Side-chain choices in a minibinder against an actinomycete antitoxin

The starting design is a 75-residue helical minibinder that rests its first and fourth helices, along with nearby loops, against the antitoxin of a RelE/RelB toxin-antitoxin system from Actinomycetes. Every structure and binding outcome here is a computed prediction, and none comes from an experiment.

The target sequence, possibly one domain of the protein: MSPETSRHYASFTDARTHLRDVLDAAESGHTVTLMREGARSAVVSADRLRSFLAESLPSQAQVAHEDGAFVVFLANRPFVSEGATLDEALDDLVVSLREYALDWEDHLGKAPNHSGEWGLVQLINLSTDEQLADWVRAAQ

The starting binder: MTYEELVAKAKKHYKEQFGQDADDEIFDDVPSDNLERAVEYLEALVKNGDSSAYVSASEAKAMAEFMRKLLREAV

This is the structural model for those sequences.
């Protein structure tokens, strides 16, 4: 461990000067906090944050087979997809999730009925398509 | 079946499946004088990936699918 590693940097200039130490600390699983113009931000491992969000926000997905198609929907959020195979339905669901995260960042995040979905949006943005599909499958 | 009956049944399914009320703004611009055109309007919003200030494309997609199924069953 570096004897000079800090977990808090009081200014943008200090954080910039020690950026390698910030990233090394985050990769090791520590939280680093930074102040800039009165706003405090945290730097953490993306992989650890994604895993925490996936476990904290289970998809509650359900699968039905109706009229020759697979239908996948989330029991706790208004997402539904379908496809000729389960994999195609999951691919469609992943596309819908990514479109939602983009729309949330663009404008839905300001709406009272969507503003509480910040955690889901971070989970989507931090996940690969395979990780999102696995997140949906894990409810099965 | 009237438009109002179709919408009421679809909203009931939506609430049963997702545990939350559908936002009534989903229906704000939907034509109500022809049931097939009403469902086609929502399907077109979904196809284009459109959302509004309060309604996501996924909410519209779910409602369109419930309405389409109900319309087929009324056959």

The binder's first helix meets target Phe73 and the loop from Asn76 to Pro78. Its fourth helix follows the target strand from Phe79 to Glu82, while the loop leading into that helix reaches the target between Tyr100 and His114. This design is the current lead until a variant beats it. Mutations are always in the binder, and they carry forward only when their variant takes the lead.

What happens with Phe18 to Met, Ser51 to Tyr and Ser52 to Thr? Phe18, in the first helix, lies against target Arg77 and Pro78. Both loop serines hydrogen-bond to target His107, and Ser51 also to Asp103.

Result: The variant comes out behind in the prediction. Met18 keeps the old contacts and adds others, but Tyr51 loses its hold and Thr52 only grazes target His107. The lost loop hydrogen bonds are a plausible cause.

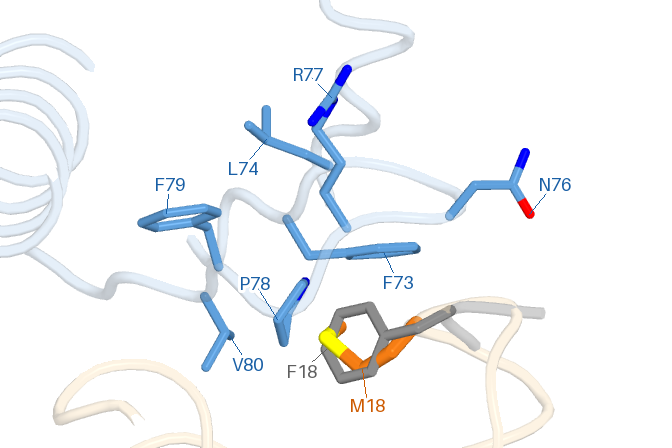
Phe18 to Met near target Phe73, Arg77 and Pro78, with the old side chain gray, the new one orange and target residues blue. Only one of the repeated predictions is pictured each time, with dashes for its possible hydrogen bonds; only those that persist from model to model count as bonds in the text.

How does Glu65 to Tyr fare? This fourth-helix glutamate touches target Val80 and sits near Glu82, which is also negatively charged.

Result: It is predicted to be highly advantageous, and the variant becomes the current lead. Tyr65 lies against target Val71, Phe73, Val80 and Glu82 and hydrogen-bonds to Glu66. It probably helps both by removing a repulsion and by covering a largely hydrophobic patch.

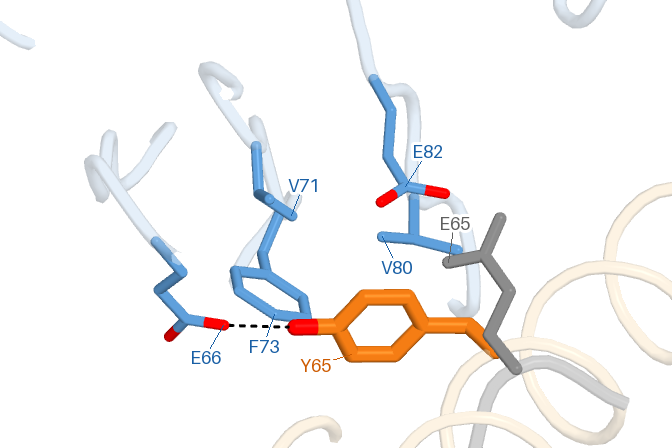
Glu65 to Tyr among target Glu66, Val71, Phe73, Val80 and Glu82.

What about Tyr65 to Trp, which puts a larger ring on that patch and removes the hydroxyl bonded to target Glu66?

Result: The mutation is predicted to be tolerated, with no real gain, so Tyr65 stays. Tryptophan covers the same target residues and hydrogen-bonds to Glu82 instead, suggesting that either aromatic side chain suits the site.

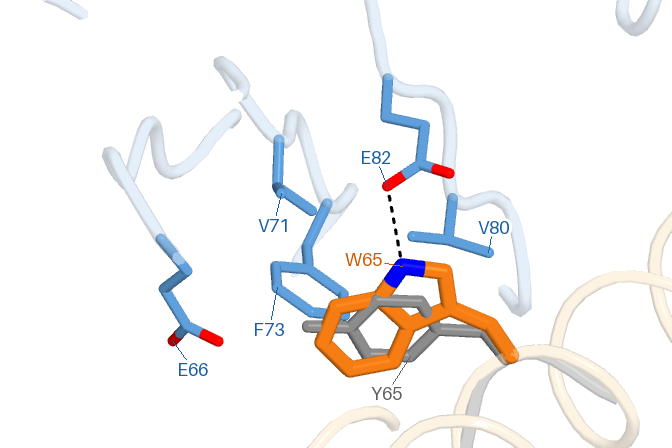
Tyr65 to Trp beside target Glu66, Phe73 and Glu82.

What follows from Leu6 to Val, Ala8 to Glu and Glu59 to Gln? The first two sit in the first helix without lasting target contact. Glu59, in the fourth, touches target Pro78 and hydrogen-bonds to His114.

Result: The set is predicted to be harmless but no better, and is not kept. Gln59 preserves both contacts, so the negative charge there appears dispensable.

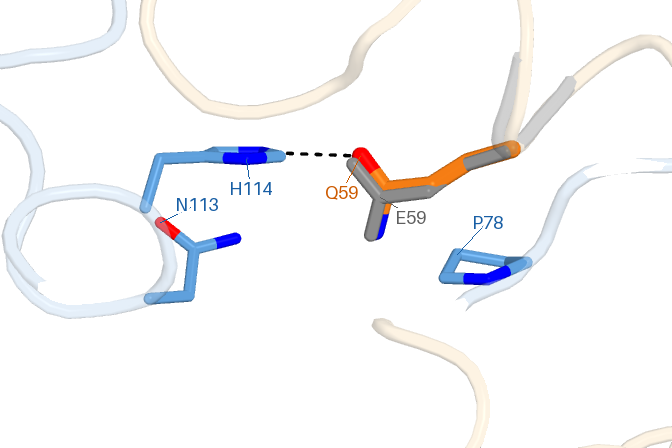
Glu59 to Gln with target Pro78, Asn113 and His114.

How do Phe18 to Gln and Glu59 to His compare with the current lead? There, Phe18 touches target Phe73, Arg77, Pro78 and Phe79, while Glu59 spans Pro78 and His114.

Result: The pair falls far behind in the prediction. Gln18 bonds to the target backbone but leaves Phe73, and His59 loses the bond to target His114. Reduced hydrophobic cover, the missing bond, or both could be responsible.

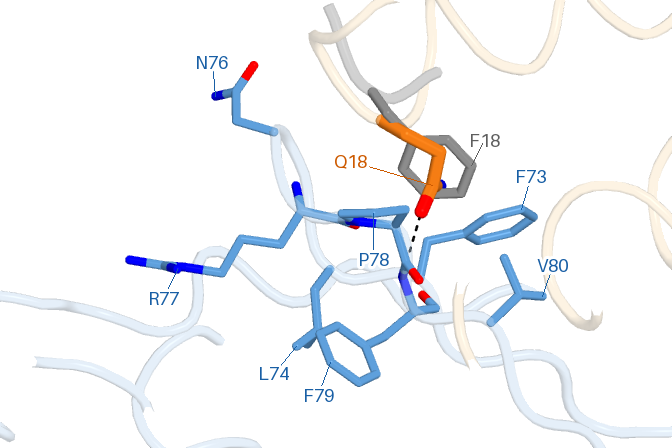
Phe18 to Gln beside target Phe73, Arg77, Pro78 and Phe79.

What if Phe18 to Tyr comes with Ser56 to Asn and Tyr65 to Asn? Both original rings touch target Phe73 and residues around it, and Ser56, in a loop, rests on target Tyr100.

Result: This is predicted to be severely damaging. The binder cannot be placed reliably, so there are no new contacts to read. Losing the ring at position 65 is a reasonable suspect, though the other mutations may contribute.

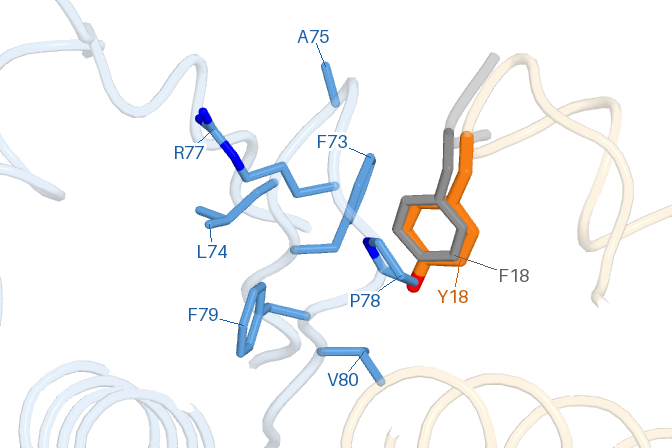
Phe18 to Tyr with target Phe73, Arg77 and Pro78.

What comes of Phe18 to Trp with Ser56 to Tyr? These enlarge the side chains facing target Pro78 and Tyr100, respectively.

Result: The prediction puts the variant far behind. Trp18 bonds to the backbone of target Leu74 and Arg77, and Tyr56 reaches target Pro78, Tyr100, Leu108 and His114. However, binder Ser51 loses its bonds to Asp103 and His107, and binder Gln20 its bond to Asn76. The added bulk may push the binder's loops out of position.

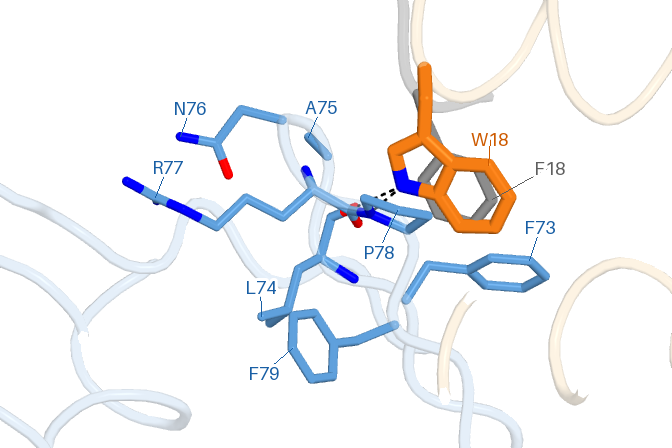
Phe18 to Trp near target Leu74, Asn76, Arg77 and Pro78.

What does Gln17 to Arg do? This first-helix glutamine hydrogen-bonds to target Gln62 and leans on Phe73.

Result: It comes out level in the prediction, and Gln17 stays. Arginine makes both contacts, presumably because it too has a long stem and a hydrogen-bonding tip.

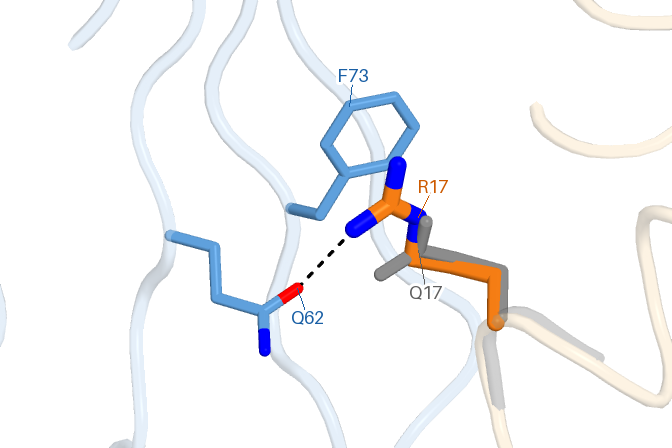
Gln17 to Arg beside target Gln62 and Phe73.

How does Phe18 to Trp fare alongside Gln20 to Leu and Ser58 to Val? Phe18 sits against the target's Pro78 loop. Gln20, in a binder loop, bonds to the backbone of target Asn76, while Ser58, in the fourth helix, bonds to that of Pro78 and touches Phe79.

Result: The combination is predicted to be tolerated, leaving the current lead unchanged. Trp18 again bonds to the target backbone, Leu20 meets target Pro78, and Val58 touches target Phe79, Ser96 and Tyr100. New nonpolar contacts may offset the lost hydrogen bonds. Since Trp18 can be accommodated, its earlier setback may have come from Tyr56 or from that pairing.

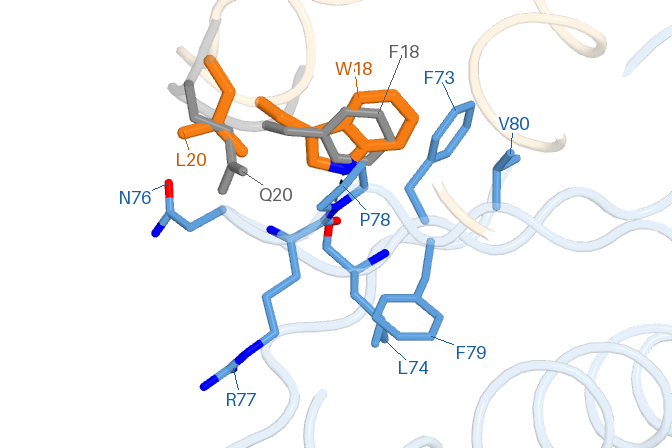
Phe18 to Trp and Gln20 to Leu around target Phe73, Asn76, Arg77 and Pro78.

What is the effect of Tyr65 to Leu? The tyrosine covers target Val71, Phe73, Val80 and Glu82 and bonds to Glu66.

Result: Leucine is predicted to be harmful. It reaches neither Val71 nor Glu66 on the target, which suggests that hydrophobicity alone does not replace a broad ring with a polar group.

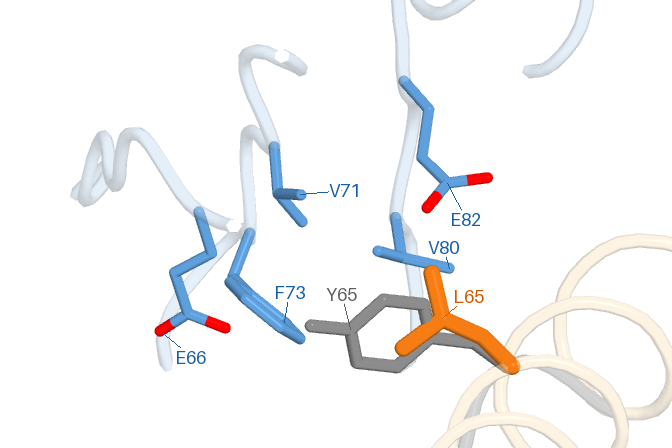
Tyr65 to Leu among target Glu66, Val71, Phe73 and Val80.

Where do Phe18 to Ile and Glu59 to Asp leave the design? Both original residues touch target Pro78, with Phe18 also reaching Phe73, Arg77 and Phe79, and Glu59 bonding to His114.

Result: It ends up far behind in the prediction. Ile18 loses target Phe73 and Phe79, and Asp59 no longer bonds to His114. Either replacement may be too short for its place.

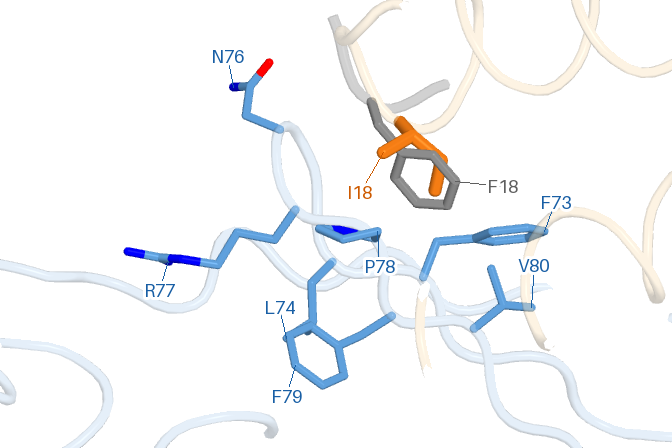
Phe18 to Ile near target Phe73, Arg77, Pro78 and Phe79.

What about Asp23 to Leu, Arg37 to Lys and Ala62 to Leu? Loop residue Asp23 only brushes target Asn113, Arg37 in the third helix has no stable target contact, and Ala62 in the fourth touches target Pro78.

Result: Together they are predicted to be helpful, and all three enter the current lead. Leu62 spans target Phe73, Pro78 and Val80, while the other two gain no contacts. Binder Phe18 trades target Phe73 and Phe79 for Asn76. Better filling of the hydrophobic patch by Leu62 is the likeliest explanation, although it is not tested alone.

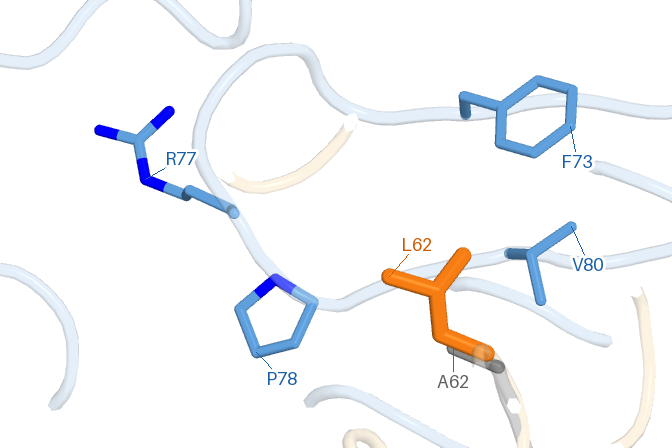
Ala62 to Leu with target Phe73, Pro78 and Val80.

How do Ala8 to Glu, Gln17 to Lys and Ser32 to Asp play out? Neither Ala8 nor loop residue Ser32 engages the target. Gln17 contacts target Gln62 and Phe73 and now shares a backbone hydrogen bond with Asn76.

Result: They are predicted to be very harmful. Lys17 keeps only a faint contact with target Gln62. Glu8 appeared in a tolerated variant, so suspicion falls on position 17, though Asp32 cannot be excluded. The contacts do not explain why lysine lets go where arginine held on in the earlier lead.

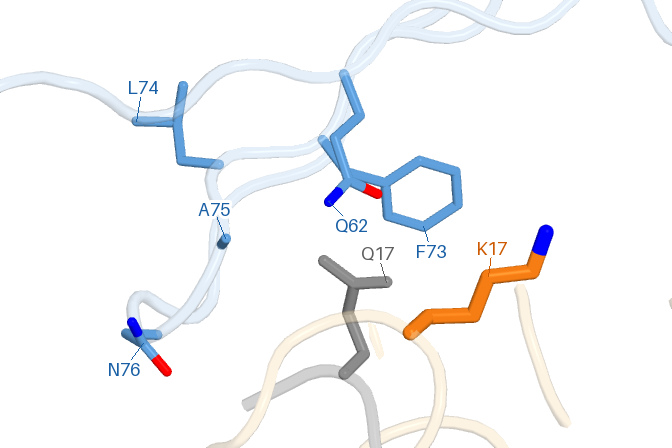
Gln17 to Lys near target Gln62, Phe73 and Asn76.

What happens when the fourth helix takes Glu59 to Asp, Leu62 to Glu and Lys69 to Glu? Glu59 bonds to target His114, Leu62 covers the hydrophobic patch, and Lys69 forms a salt bridge with target Glu66.

Result: The variant comes out far behind in the prediction, with no dependable bound arrangement. Plausible causes include a shortened reach at position 59, a buried charge at 62, and repulsion between binder Glu69 and target Glu66.

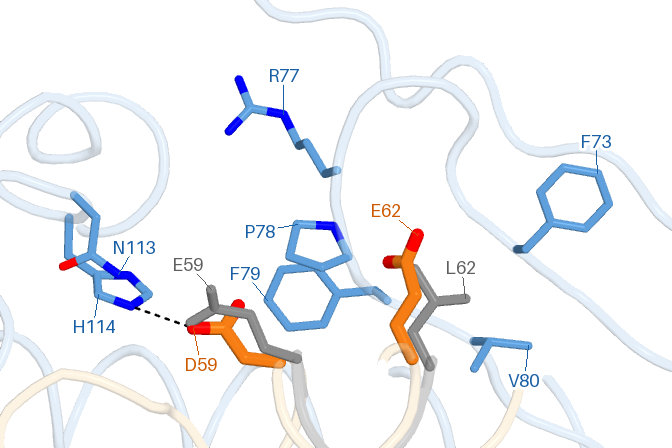
Leu62 to Glu and Glu59 to Asp with target Phe73, Pro78, Val80 and His114.

What does Phe18 to Val do by itself? In the current lead, the ring lies along target Asn76, Arg77 and Pro78.

Result: This one mutation is predicted to be highly damaging, and the binder's placement becomes uncertain. A short, branched side chain probably cannot fill the space against this loop, though an effect on the binder's own helix is also possible.

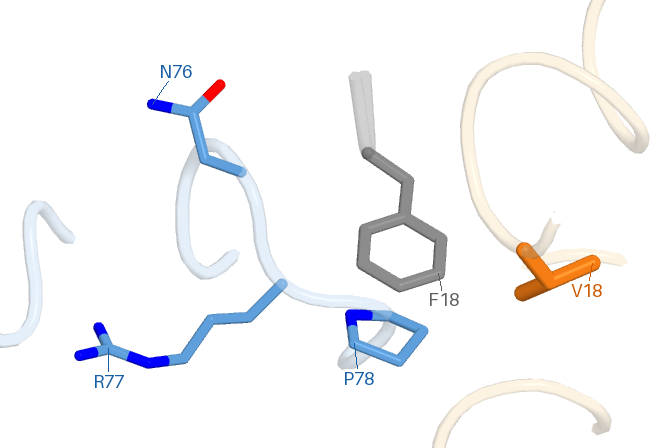
Phe18 to Val, superimposed on the earlier design's pose, beside target Asn76, Arg77 and Pro78.

How do Val46 to Ala and Lys61 to His fare? Val46, in the third helix, has no persistent target contact. Lys61, in the fourth, touches target Val80, bonds to its backbone and forms a salt bridge with Asp92.

Result: The pair comes out ahead in the prediction and joins the current lead. His61 keeps both interactions with target Val80 but gives up the salt bridge. Ala46 just skims target Glu99, and binder Tyr54 gains contact with Pro112. These small shifts do not clearly explain the improvement.

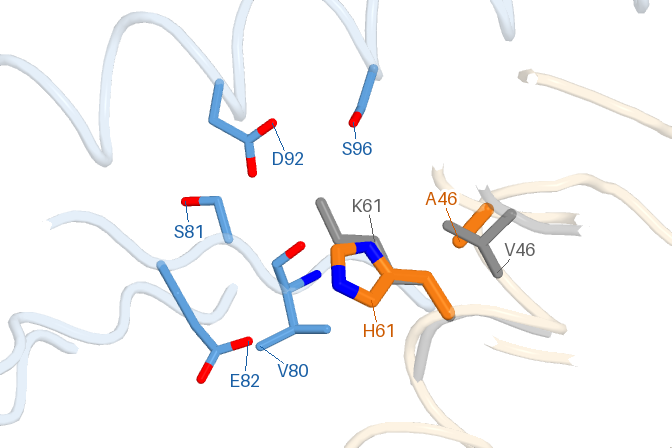
Lys61 to His and Val46 to Ala with target Val80, Glu82 and Asp92.

That variant is the best design overall, and its predicted binding is far ahead of the start's. It carries Asp23 to Leu, Arg37 to Lys, Val46 to Ala, Lys61 to His, Ala62 to Leu and Glu65 to Tyr, and its interface is modelled with confidence.

The final binder: MTYEELVAKAKKHYKEQFGQDALDEIFDDVPSDNLEKAVEYLEALAKNGDSSAYVSASEAHLMAYFMRKLLREAV

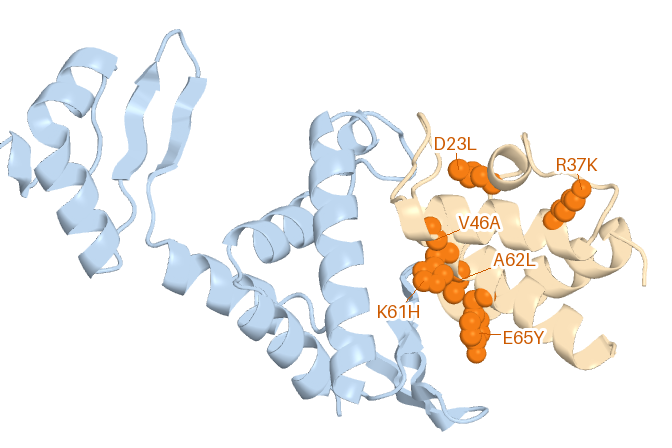
The whole final complex, with the target pale blue, the binder pale orange and side chains that differ from the start as orange spheres.

For this target, the predictions favor covering the hydrophobic surface formed by its Val71, Phe73, Pro78 and Val80. The clearest preference is for Tyr or Trp at binder position 65, each an aromatic ring that also donates a hydrogen bond. Leucine at 62 appears to complement it. Position 18 favors a large ring against the target's Asn76 to Pro78 loop, with Phe the safest choice and Trp tolerated in one combination.

Around that center, the predictions favor keeping the binder's polar contacts: Gln or Arg at 17 for target Gln62, Glu or Gln at 59 for His114, and serines at 51 and 52 for His107. The best design also keeps a small Ser56, a bond from position 61 to the backbone of target Val80, and Lys69 opposite target Glu66, while the salt bridge to Asp92 seems optional. Single mutations argue against Glu or Leu at 65 and Val at 18. With less certainty, combined mutations argue against Asp or His at 59, Lys at 17, acidic residues at 62 and 69, and bulky side chains at 51 and 56.